# Mutating a nanobody against dihydrofolate reductase

The target is bacterial dihydrofolate reductase.

Target sequence: MAICMIAAVGKNLELGKGNDLIWHFKDDMAFFKETTMGSSVIMGRKTFESLPKALPRRKNIVITTRKDYEAEGATVVNSIENALKEVDSDNAFIIGGGDIYKQFLPMADKLYLTEIEADCDDAQVFFPAFNKDEYDKELLASYYDKGVHFSHICYTKNNN

Starting nanobody sequence: EVQLVESGGGVVQPGRSLRLSCAASGFTLSNDWTHWVRQAPGKGLEWIGNIAPNGRKAYNPSLKSLVTISRDDSTNTLYLQMNSLRAEDTAIYYCAREENFGGDDIRRDFDFDSWGKGTLVTVSS

The predicted pose of the binder on its target:
Amino acid sequence: MAICMIAAVGKNLELGKGNDLIWHFKDDMAFFKETTMGSSVIMGRKTFESLPKALPRRKNIVITTRKDYEAEGATVVNSIENALKEVDSDNAFIIGGGDIYKQFLPMADKLYLTEIEADCDDAQVFFPAFNKDEYDKELLASYYDKGVHFSHICYTKNNN
Amino acid sequence: EVQLVESGGGVVQPGRSLRLSCAASGFTLSNDWTHWVRQAPGKGLEWIGNIAPNGRKAYNPSLKSLVTISRDDSTNTLYLQMNSLRAEDTAIYYCAREENFGGDDIRRDFDFDSWGKGTLVTVSS
Repeated sequence: MAICMIAAVGKNLELGKGNDLIWHFKDDMAFFKETTMGSSVIMGRKTFESLPKALPRRKNIVITTRKDYEAEGATVVNSIENALKEVDSDNAFIIGGGDIYKQFLPMADKLYLTEIEADCDDAQVFFPAFNKDEYDKELLASYYDKGVHFSHICYTKNNN
Repeated sequence: EVQLVESGGGVVQPGRSLRLSCAASGFTLSNDWTHWVRQAPGKGLEWIGNIAPNGRKAYNPSLKSLVTISRDDSTNTLYLQMNSLRAEDTAIYYCAREENFGGDDIRRDFDFDSWGKGTLVTVSS
């Protein structure tokens, strides 16, 4: 089982204003769907509640310490360890939010980042800082849309 | 200044319905998660439910058939509709704000950023 993280980030690792995405691009939404389809997806409660519904054809795993919580279309767990026990695919995808990314980063095998060449001064949530020298970088695709350049990049943890 | 003011509490007969209000100021309800929580005499806090910024709702499974949360964005007011009230529903009812930032974290229950002072509901014949 490989632990993968997938996120869209600005120049300064901006994720969003709260749990809302700052940037919306059609090709990024397609990339997210194609990359995660058929895999278990792991997220926090606020990320799940920000979706209109559970993501179809992916096992939705929601982490919360709230003892009286149910999530339609999802498996609810109370810890990172229990989330990993529920994974039913070769790859597990961490899809947010910021605190969940921070907690999974030390164990991540791959980071699928959409790197957006823009910033947001009032962003409130950030992807955790990571040392790029610990990863092998692969450019998957580049785009220009709505006056903004962005790229899909896969960072794979190396053995250095 | 962020404020949450609950109202609509009082004495009500078993089997009746009651609607509580929470007037919010200093923030816009549709930007944050807002919650209803109650505390019965001599008991701990019990989470009732919440409404997300996008309007998606979540409820305590033991209460979901008895309560409905709604939000009026034009008046910045959160509501709790309670039906078929029982003596065990006697409690102080609070609304609480959970800010949209900070992401989802693994923290204790009831770690909310702002709380109202509560409104007392007494279910008594």

All structures and binding effects described here are computed predictions rather than measurements.

## The CDR2 and CDR3 loops

Q: What does R107K do in the binder's CDR3?

A: Predicted affinity is essentially unchanged, so the starting sequence remains the working design. Both residues hydrogen-bond to target T65 through their backbone, and lysine preserves the positive charge, which may explain the tolerance.

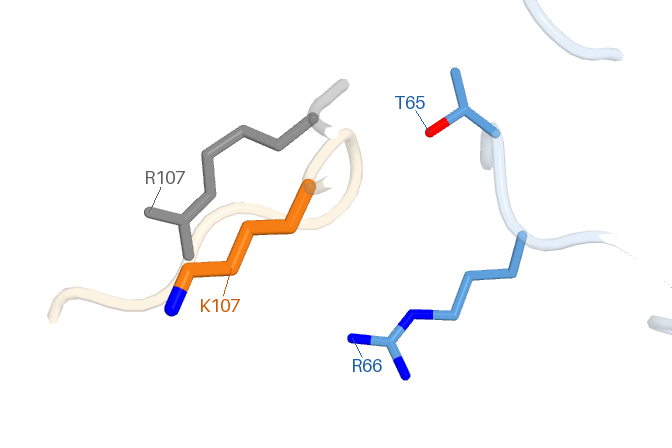
R107K beside target T65 and R66, with the old side chain gray, the new one orange and target residues blue. These views use one predicted model apiece and draw its polar contacts as dashes; the text goes by what most predictions agree on, which may be fewer bonds.

Q: How does A52H fare in CDR2?

A: Predicted affinity decreases sharply, and alanine stays. A52 only grazes target E49, and the histidine variant cannot be placed reliably on the target. The ring may need more room than this site offers.

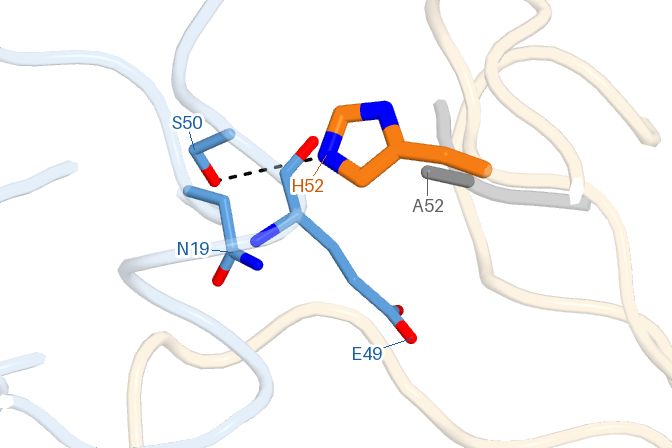
A52H near target N19, E49 and S50.

Q: What about N54K in CDR2 together with F101M in CDR3?

A: Predicted affinity holds about level, and neither mutation is kept. Binder position 54 trades hydrogen bonds to the backbone of target E49 and S50 for a salt bridge with D20. Methionine rests against target Q124 as phenylalanine does, while binder W47 and A52 gain packing against target Y69 and E49, respectively. Gains and losses may cancel.

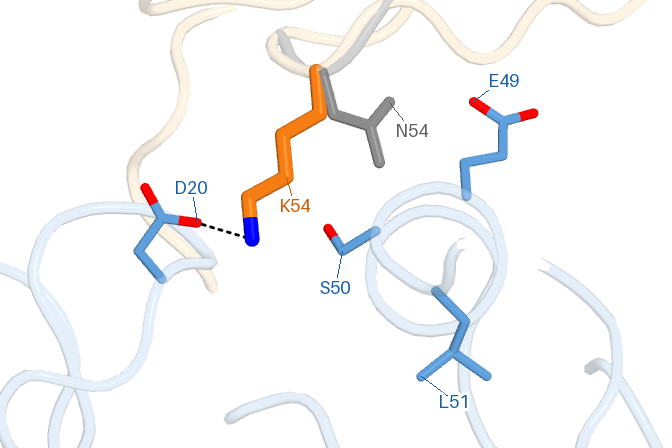
N54K with target D20, E49, S50 and L51.

Q: What follows from pairing N50Y in CDR2 with I106H in CDR3?

A: Predicted affinity is far lower, and the pair is dropped. Binder N50 hydrogen-bonds to target E49 and R66, while I106 lies against target I63 and T65. The variant has no dependable binding geometry. Either ring could crowd its site, but their effects cannot be separated.

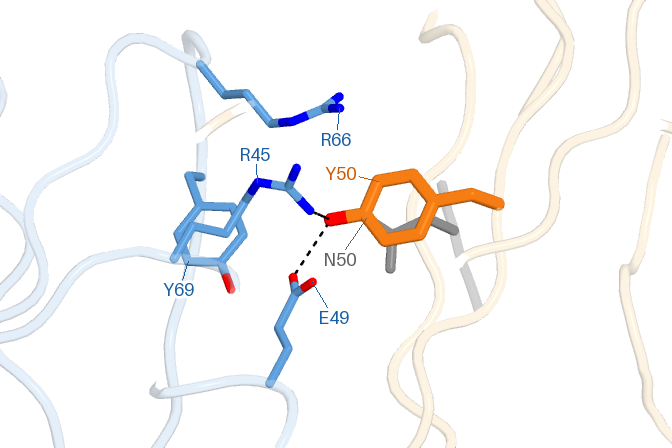
N50Y among target R45, E49, R66 and Y69.

Q: What happens with F101N alone in CDR3?

A: Predicted affinity increases, and this becomes the working design. Phenylalanine's packing against target Q124 gives way to faint contacts with G18, N19, K46, Q124 and V125. Next door, binder G102 gains a backbone-to-backbone hydrogen bond with target G98. The smaller, polar residue may let the loop settle more favorably.

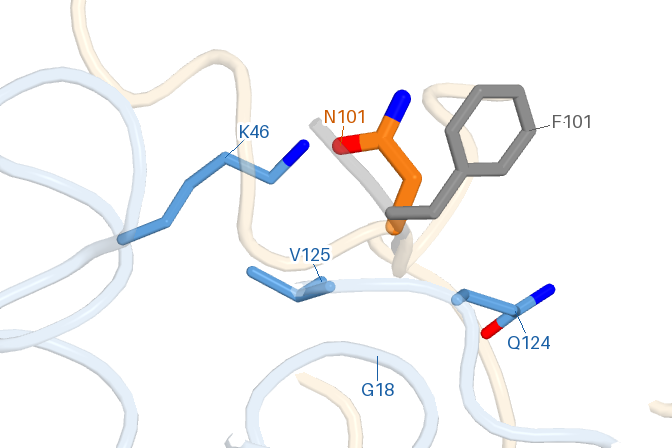
F101N with target G18, K46, Q124 and V125.

Q: How does CDR2 respond to R56K?

A: Predicted affinity decreases steeply, so arginine remains. R56 hydrogen-bonds to the backbone of target F48 and L51 and lies against F48, E49 and K53. Lysine retains only the L51 bond and E49 packing. Charge alone seems insufficient: arginine's broad, flat end can bridge backbone carbonyls in a way that lysine's amine cannot easily copy.

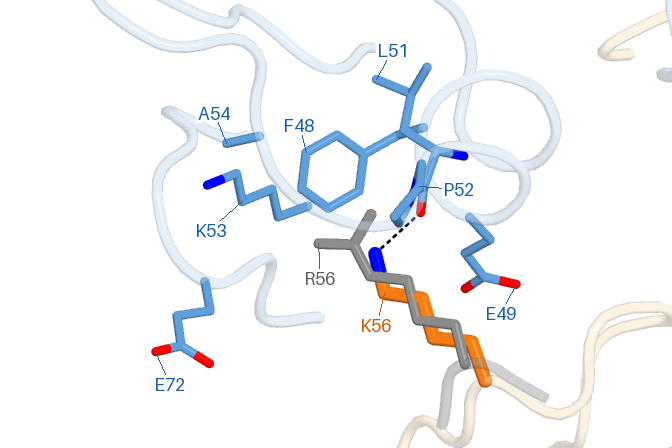
R56K beside target F48, E49, L51 and K53.

## Along CDR3

Q: What comes of N100G and G102L, both in CDR3?

A: Predicted affinity is higher, and both join the working design. Binder position 100 loses its packing against target G18 and N19 but still hydrogen-bonds to the N19 backbone. Position 102 gives up a hydrogen bond to target N19, keeps the one to G98, and now lays a leucine against N19 and K46.

Binder N31 and P53 also reach target N19, and binder N101 bonds to target K46, although binder P61 leaves target D68. Glycine may make room while leucine fills space, but this variant cannot divide the credit.

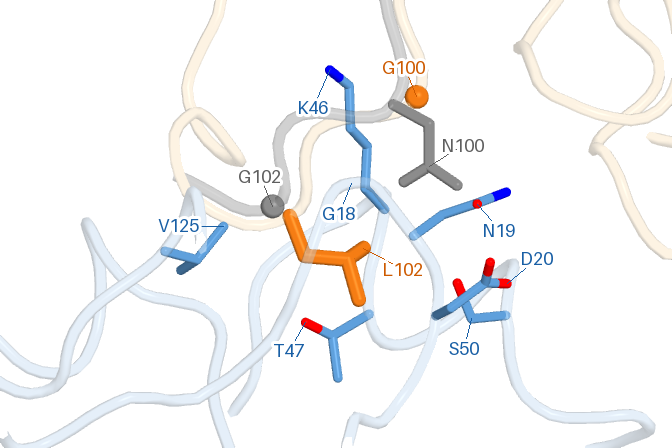
N100G and G102L near target G18, N19, K46 and V125.

Q: Farther along CDR3, what do D104N and D109E do?

A: The pair increases predicted affinity and is carried forward. Binder position 104 loses a salt bridge with target K46 and now only brushes K46 and D99. E109 keeps aspartate's contact with target R66 but not its hydrogen bond to the K67 backbone.

Binder N101 gains packing against target V125, and binder D105 against target K46, though D105 also nears the like-charged target D99. Binder E98 loses its salt bridge to target K46. These mixed changes do not readily explain the gain.

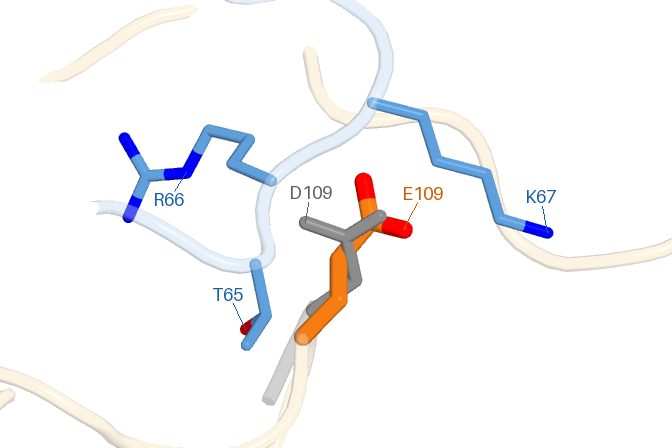
D109E alongside target T65, R66 and K67.

Q: What is the effect of I106L with R107S in CDR3?

A: Predicted affinity is much lower, and neither is adopted. Leucine, like isoleucine, contacts target I63, D99 and I100. Serine keeps the backbone bond to target T65 and removes a positive charge near K46. Binder K64 and E98 even gain salt bridges, while binder N101 loses target V125. The contacts leave so large a drop unexplained.

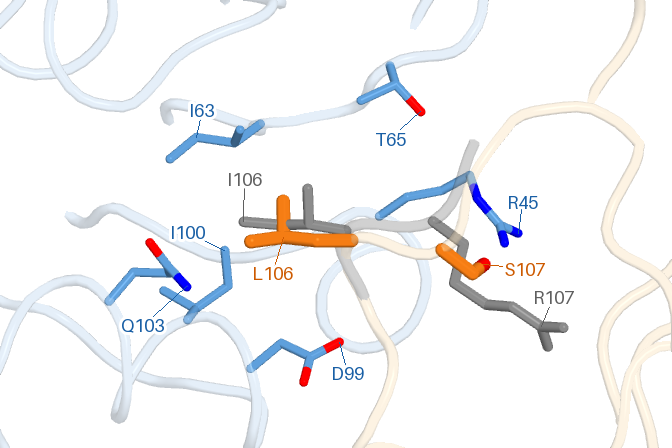
I106L and R107S with target I63, T65, D99 and I100.

Q: And R107S by itself?

A: Predicted affinity decreases, so R107 stays. Serine preserves the bond to target T65 and adds one to R45, but binder N101 again loses target V125. With lysine tolerated earlier, a long, positive side chain may help support the loop. The larger loss for the pair suggests that I106L carries its own cost, perhaps through its different branching.

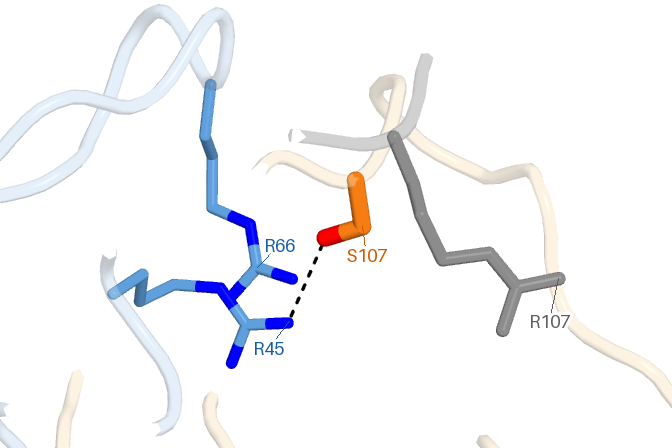
R107S near target R45 and R66.

## CDR3 and its neighboring loops

Q: What results from W33D in CDR1 plus E98D in CDR3?

A: Predicted affinity decreases greatly, and the variant is set aside. Binder W33 spreads across target N19, K46 and E49 and hydrogen-bonds to E49. Binder E98 forms a salt bridge with target R45 and leans on K46. No trustworthy complex emerges for the variant. D33 would replace a broad ring with a negative charge near target E49, and D98 might fall short of R45; either could matter.

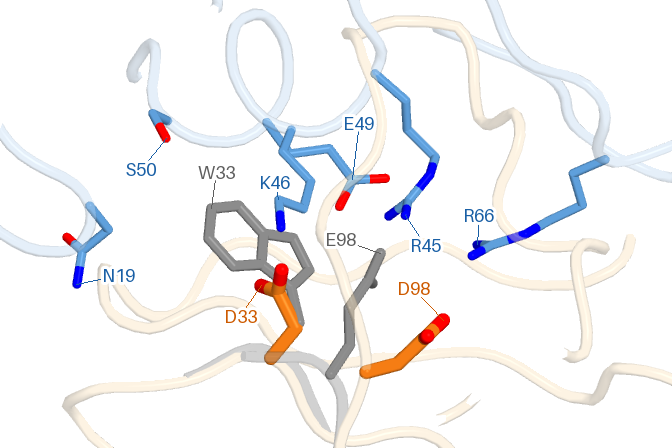
W33D and E98D, with the variant laid onto the earlier design's pose, near target N19, R45, K46 and E49.

Q: How do L102F and N104M fare together in CDR3?

A: Predicted affinity is far lower, leaving the working design as it is. F102 contacts target L21 and V125 instead of N19 and K46, and its backbone bond switches from G98 to G18. M104 gains a backbone bond to target K46, but binder N101 and E109 lose their packing against target V125 and R66. The new side chains may push the loop out of place.

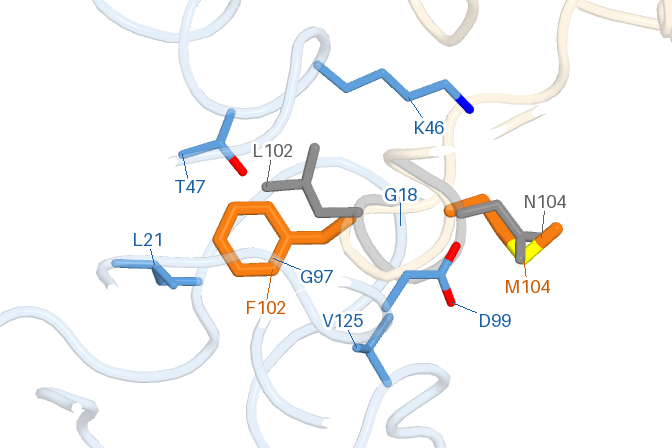
L102F and N104M among target G18, L21, K46 and V125.

Q: What if CDR3 carries D105L and R107D?

A: There is a large decrease in predicted affinity, and both are discarded. In the working design, D105 nestles against target G44 and K46 and hydrogen-bonds to the T47 side chain and the backbone of K46, T47 and G97. Aspartate suits the exposed amides at the start of a helix, whereas leucine's side chain cannot accept their hydrogen bonds. R107D reverses the charge of the residue bonded to target T65. The variant's placement is uncertain, and either mutation could contribute.

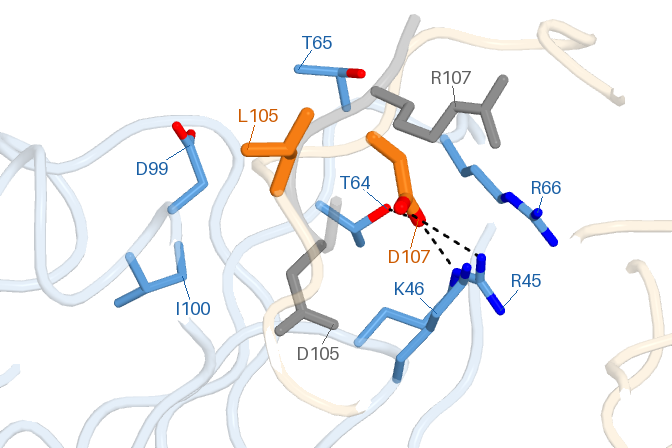
D105L and R107D near target R45, K46, T65 and D99.

Q: What does returning to glycine with L102G do in CDR3?

A: Predicted affinity is much lower, so leucine is retained. The backbone bond to target G98 survives, but packing against N19 and K46 disappears. Binder G103 and D105 lose bonds to the backbone of target D99 and T47, respectively, and framework W47 leaves target Y69. This single mutation shows that leucine matters in the working design, plausibly by bracing the loop as well as filling space.

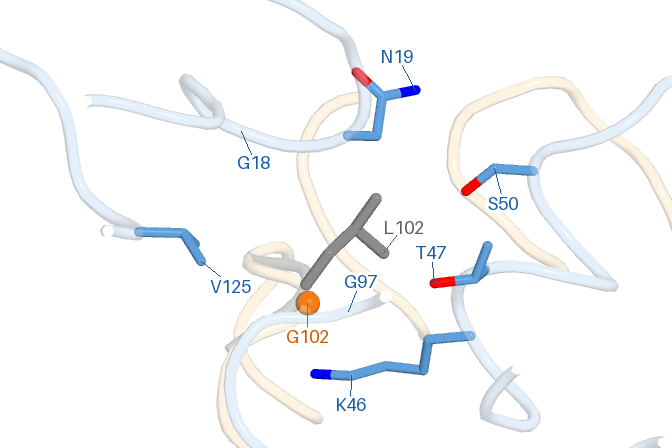
L102G with target N19, K46, T47 and G97.

Q: What about W33H in CDR1 combined with D105M in CDR3?

A: Predicted affinity decreases sharply, and neither is kept. The variant finds no convincing bound arrangement. Histidine offers less surface than tryptophan to target N19, K46 and E49, and methionine cannot reproduce aspartate's hydrogen bonds around T47. Either loss might be responsible.

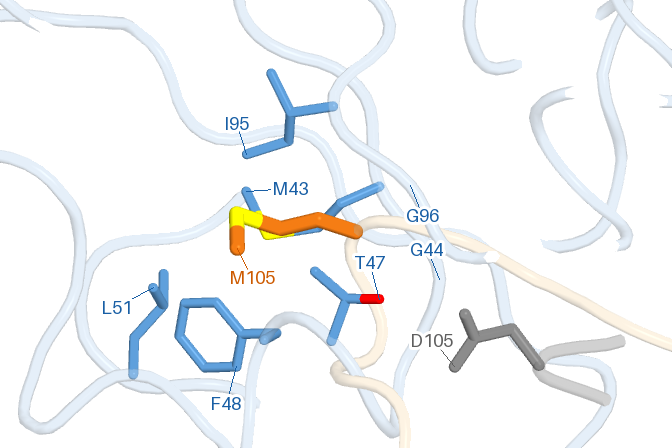
D105M, with the variant laid onto the earlier design's pose, near target G44, T47, F48 and G96.

Q: How does the binder respond to N54I in CDR2 and G100I in CDR3?

A: Predicted affinity is far lower, and the working design stands. I54 touches target S50 and L51 but loses asparagine's bonds to the E49 and S50 backbone. Binder I100 touches target G18 and N19 but loses glycine's backbone bond to N19. Despite some new contacts elsewhere, binder W33, N101 and I106 all lose packing. Hydrophobic bulk seems a poor exchange for these hydrogen bonds, though neither mutation is isolated.

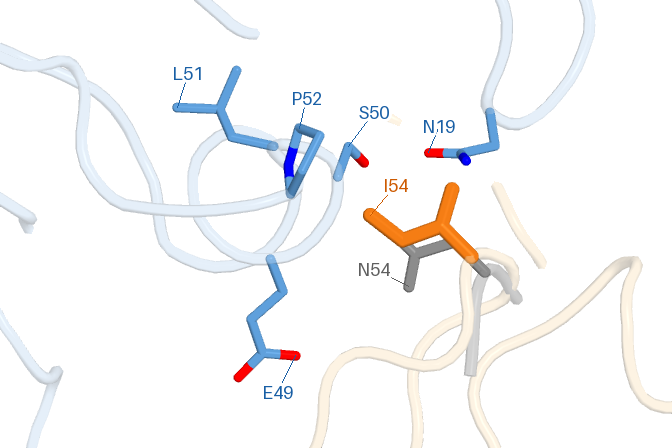
N54I beside target E49, S50 and L51.

Q: What do N101E and G103H bring to CDR3?

A: They greatly decrease predicted affinity and are not adopted. E101 still contacts target V125 but loses G18 and the backbone bond to K46. H103 has no stable target contact, whereas glycine bonds to the backbone of target D99. Binder G100 and D105 also lose backbone bonds to target N19 and D99, respectively. The added charge, the loss of glycine's flexibility, or both may distort the loop.

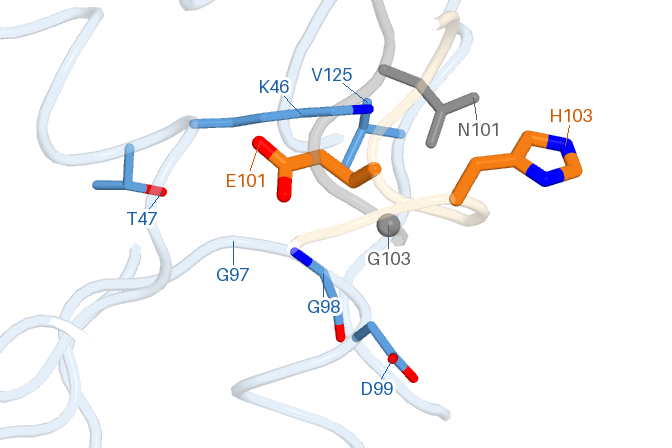
N101E and G103H, with the old binder laid onto the new pose, near target K46, G98, D99 and V125.

## The whole interface

The best design carries N100G, F101N, G102L, D104N and D109E, all in CDR3. Its predicted affinity is far higher than that of the starting nanobody, and its interface is modelled with moderate confidence.

Final sequence: EVQLVESGGGVVQPGRSLRLSCAASGFTLSNDWTHWVRQAPGKGLEWIGNIAPNGRKAYNPSLKSLVTISRDDSTNTLYLQMNSLRAEDTAIYYCAREEGNLGNDIRREFDFDSWGKGTLVTVSS

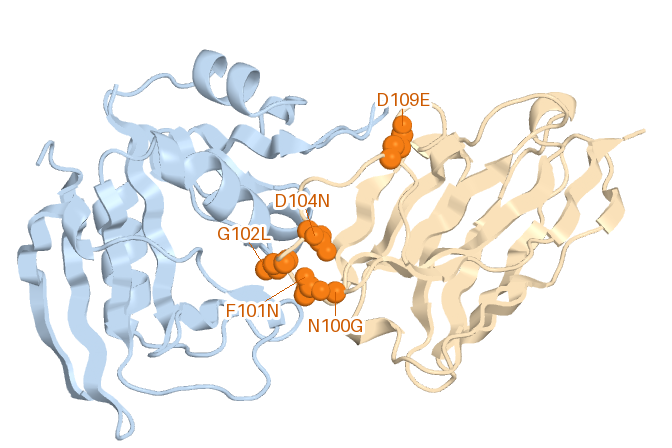
The final complex, with the target pale blue, the binder pale orange and side chains that differ from the start as orange spheres.

The predictions favor a binder that surrounds the target's R45–S50 helix and hydrogen-bonds to nearby backbone. Single mutations give the clearest guidance: arginine at binder position 56 to span target F48 and L51, leucine at 102 against target N19 and K46, a small polar asparagine at 101, and a long, positive side chain at 107.

Contacts and paired mutations give less direct support to the binder's broad aromatic W33, polar N50, branched I106, acidic E98 facing target R45, and D105 at the start of the target helix. They also favor glycines at binder positions 100 and 103, and N104 together with E109.

The predictions argue against bulk at binder position 52 and, more tentatively, against new rings at 50, 102, 103 or 106 and hydrophobic residues at 100 or 105. Even substitutions that preserve charge or hydrophobicity call for care, because this surface appears to depend on side-chain shape as well.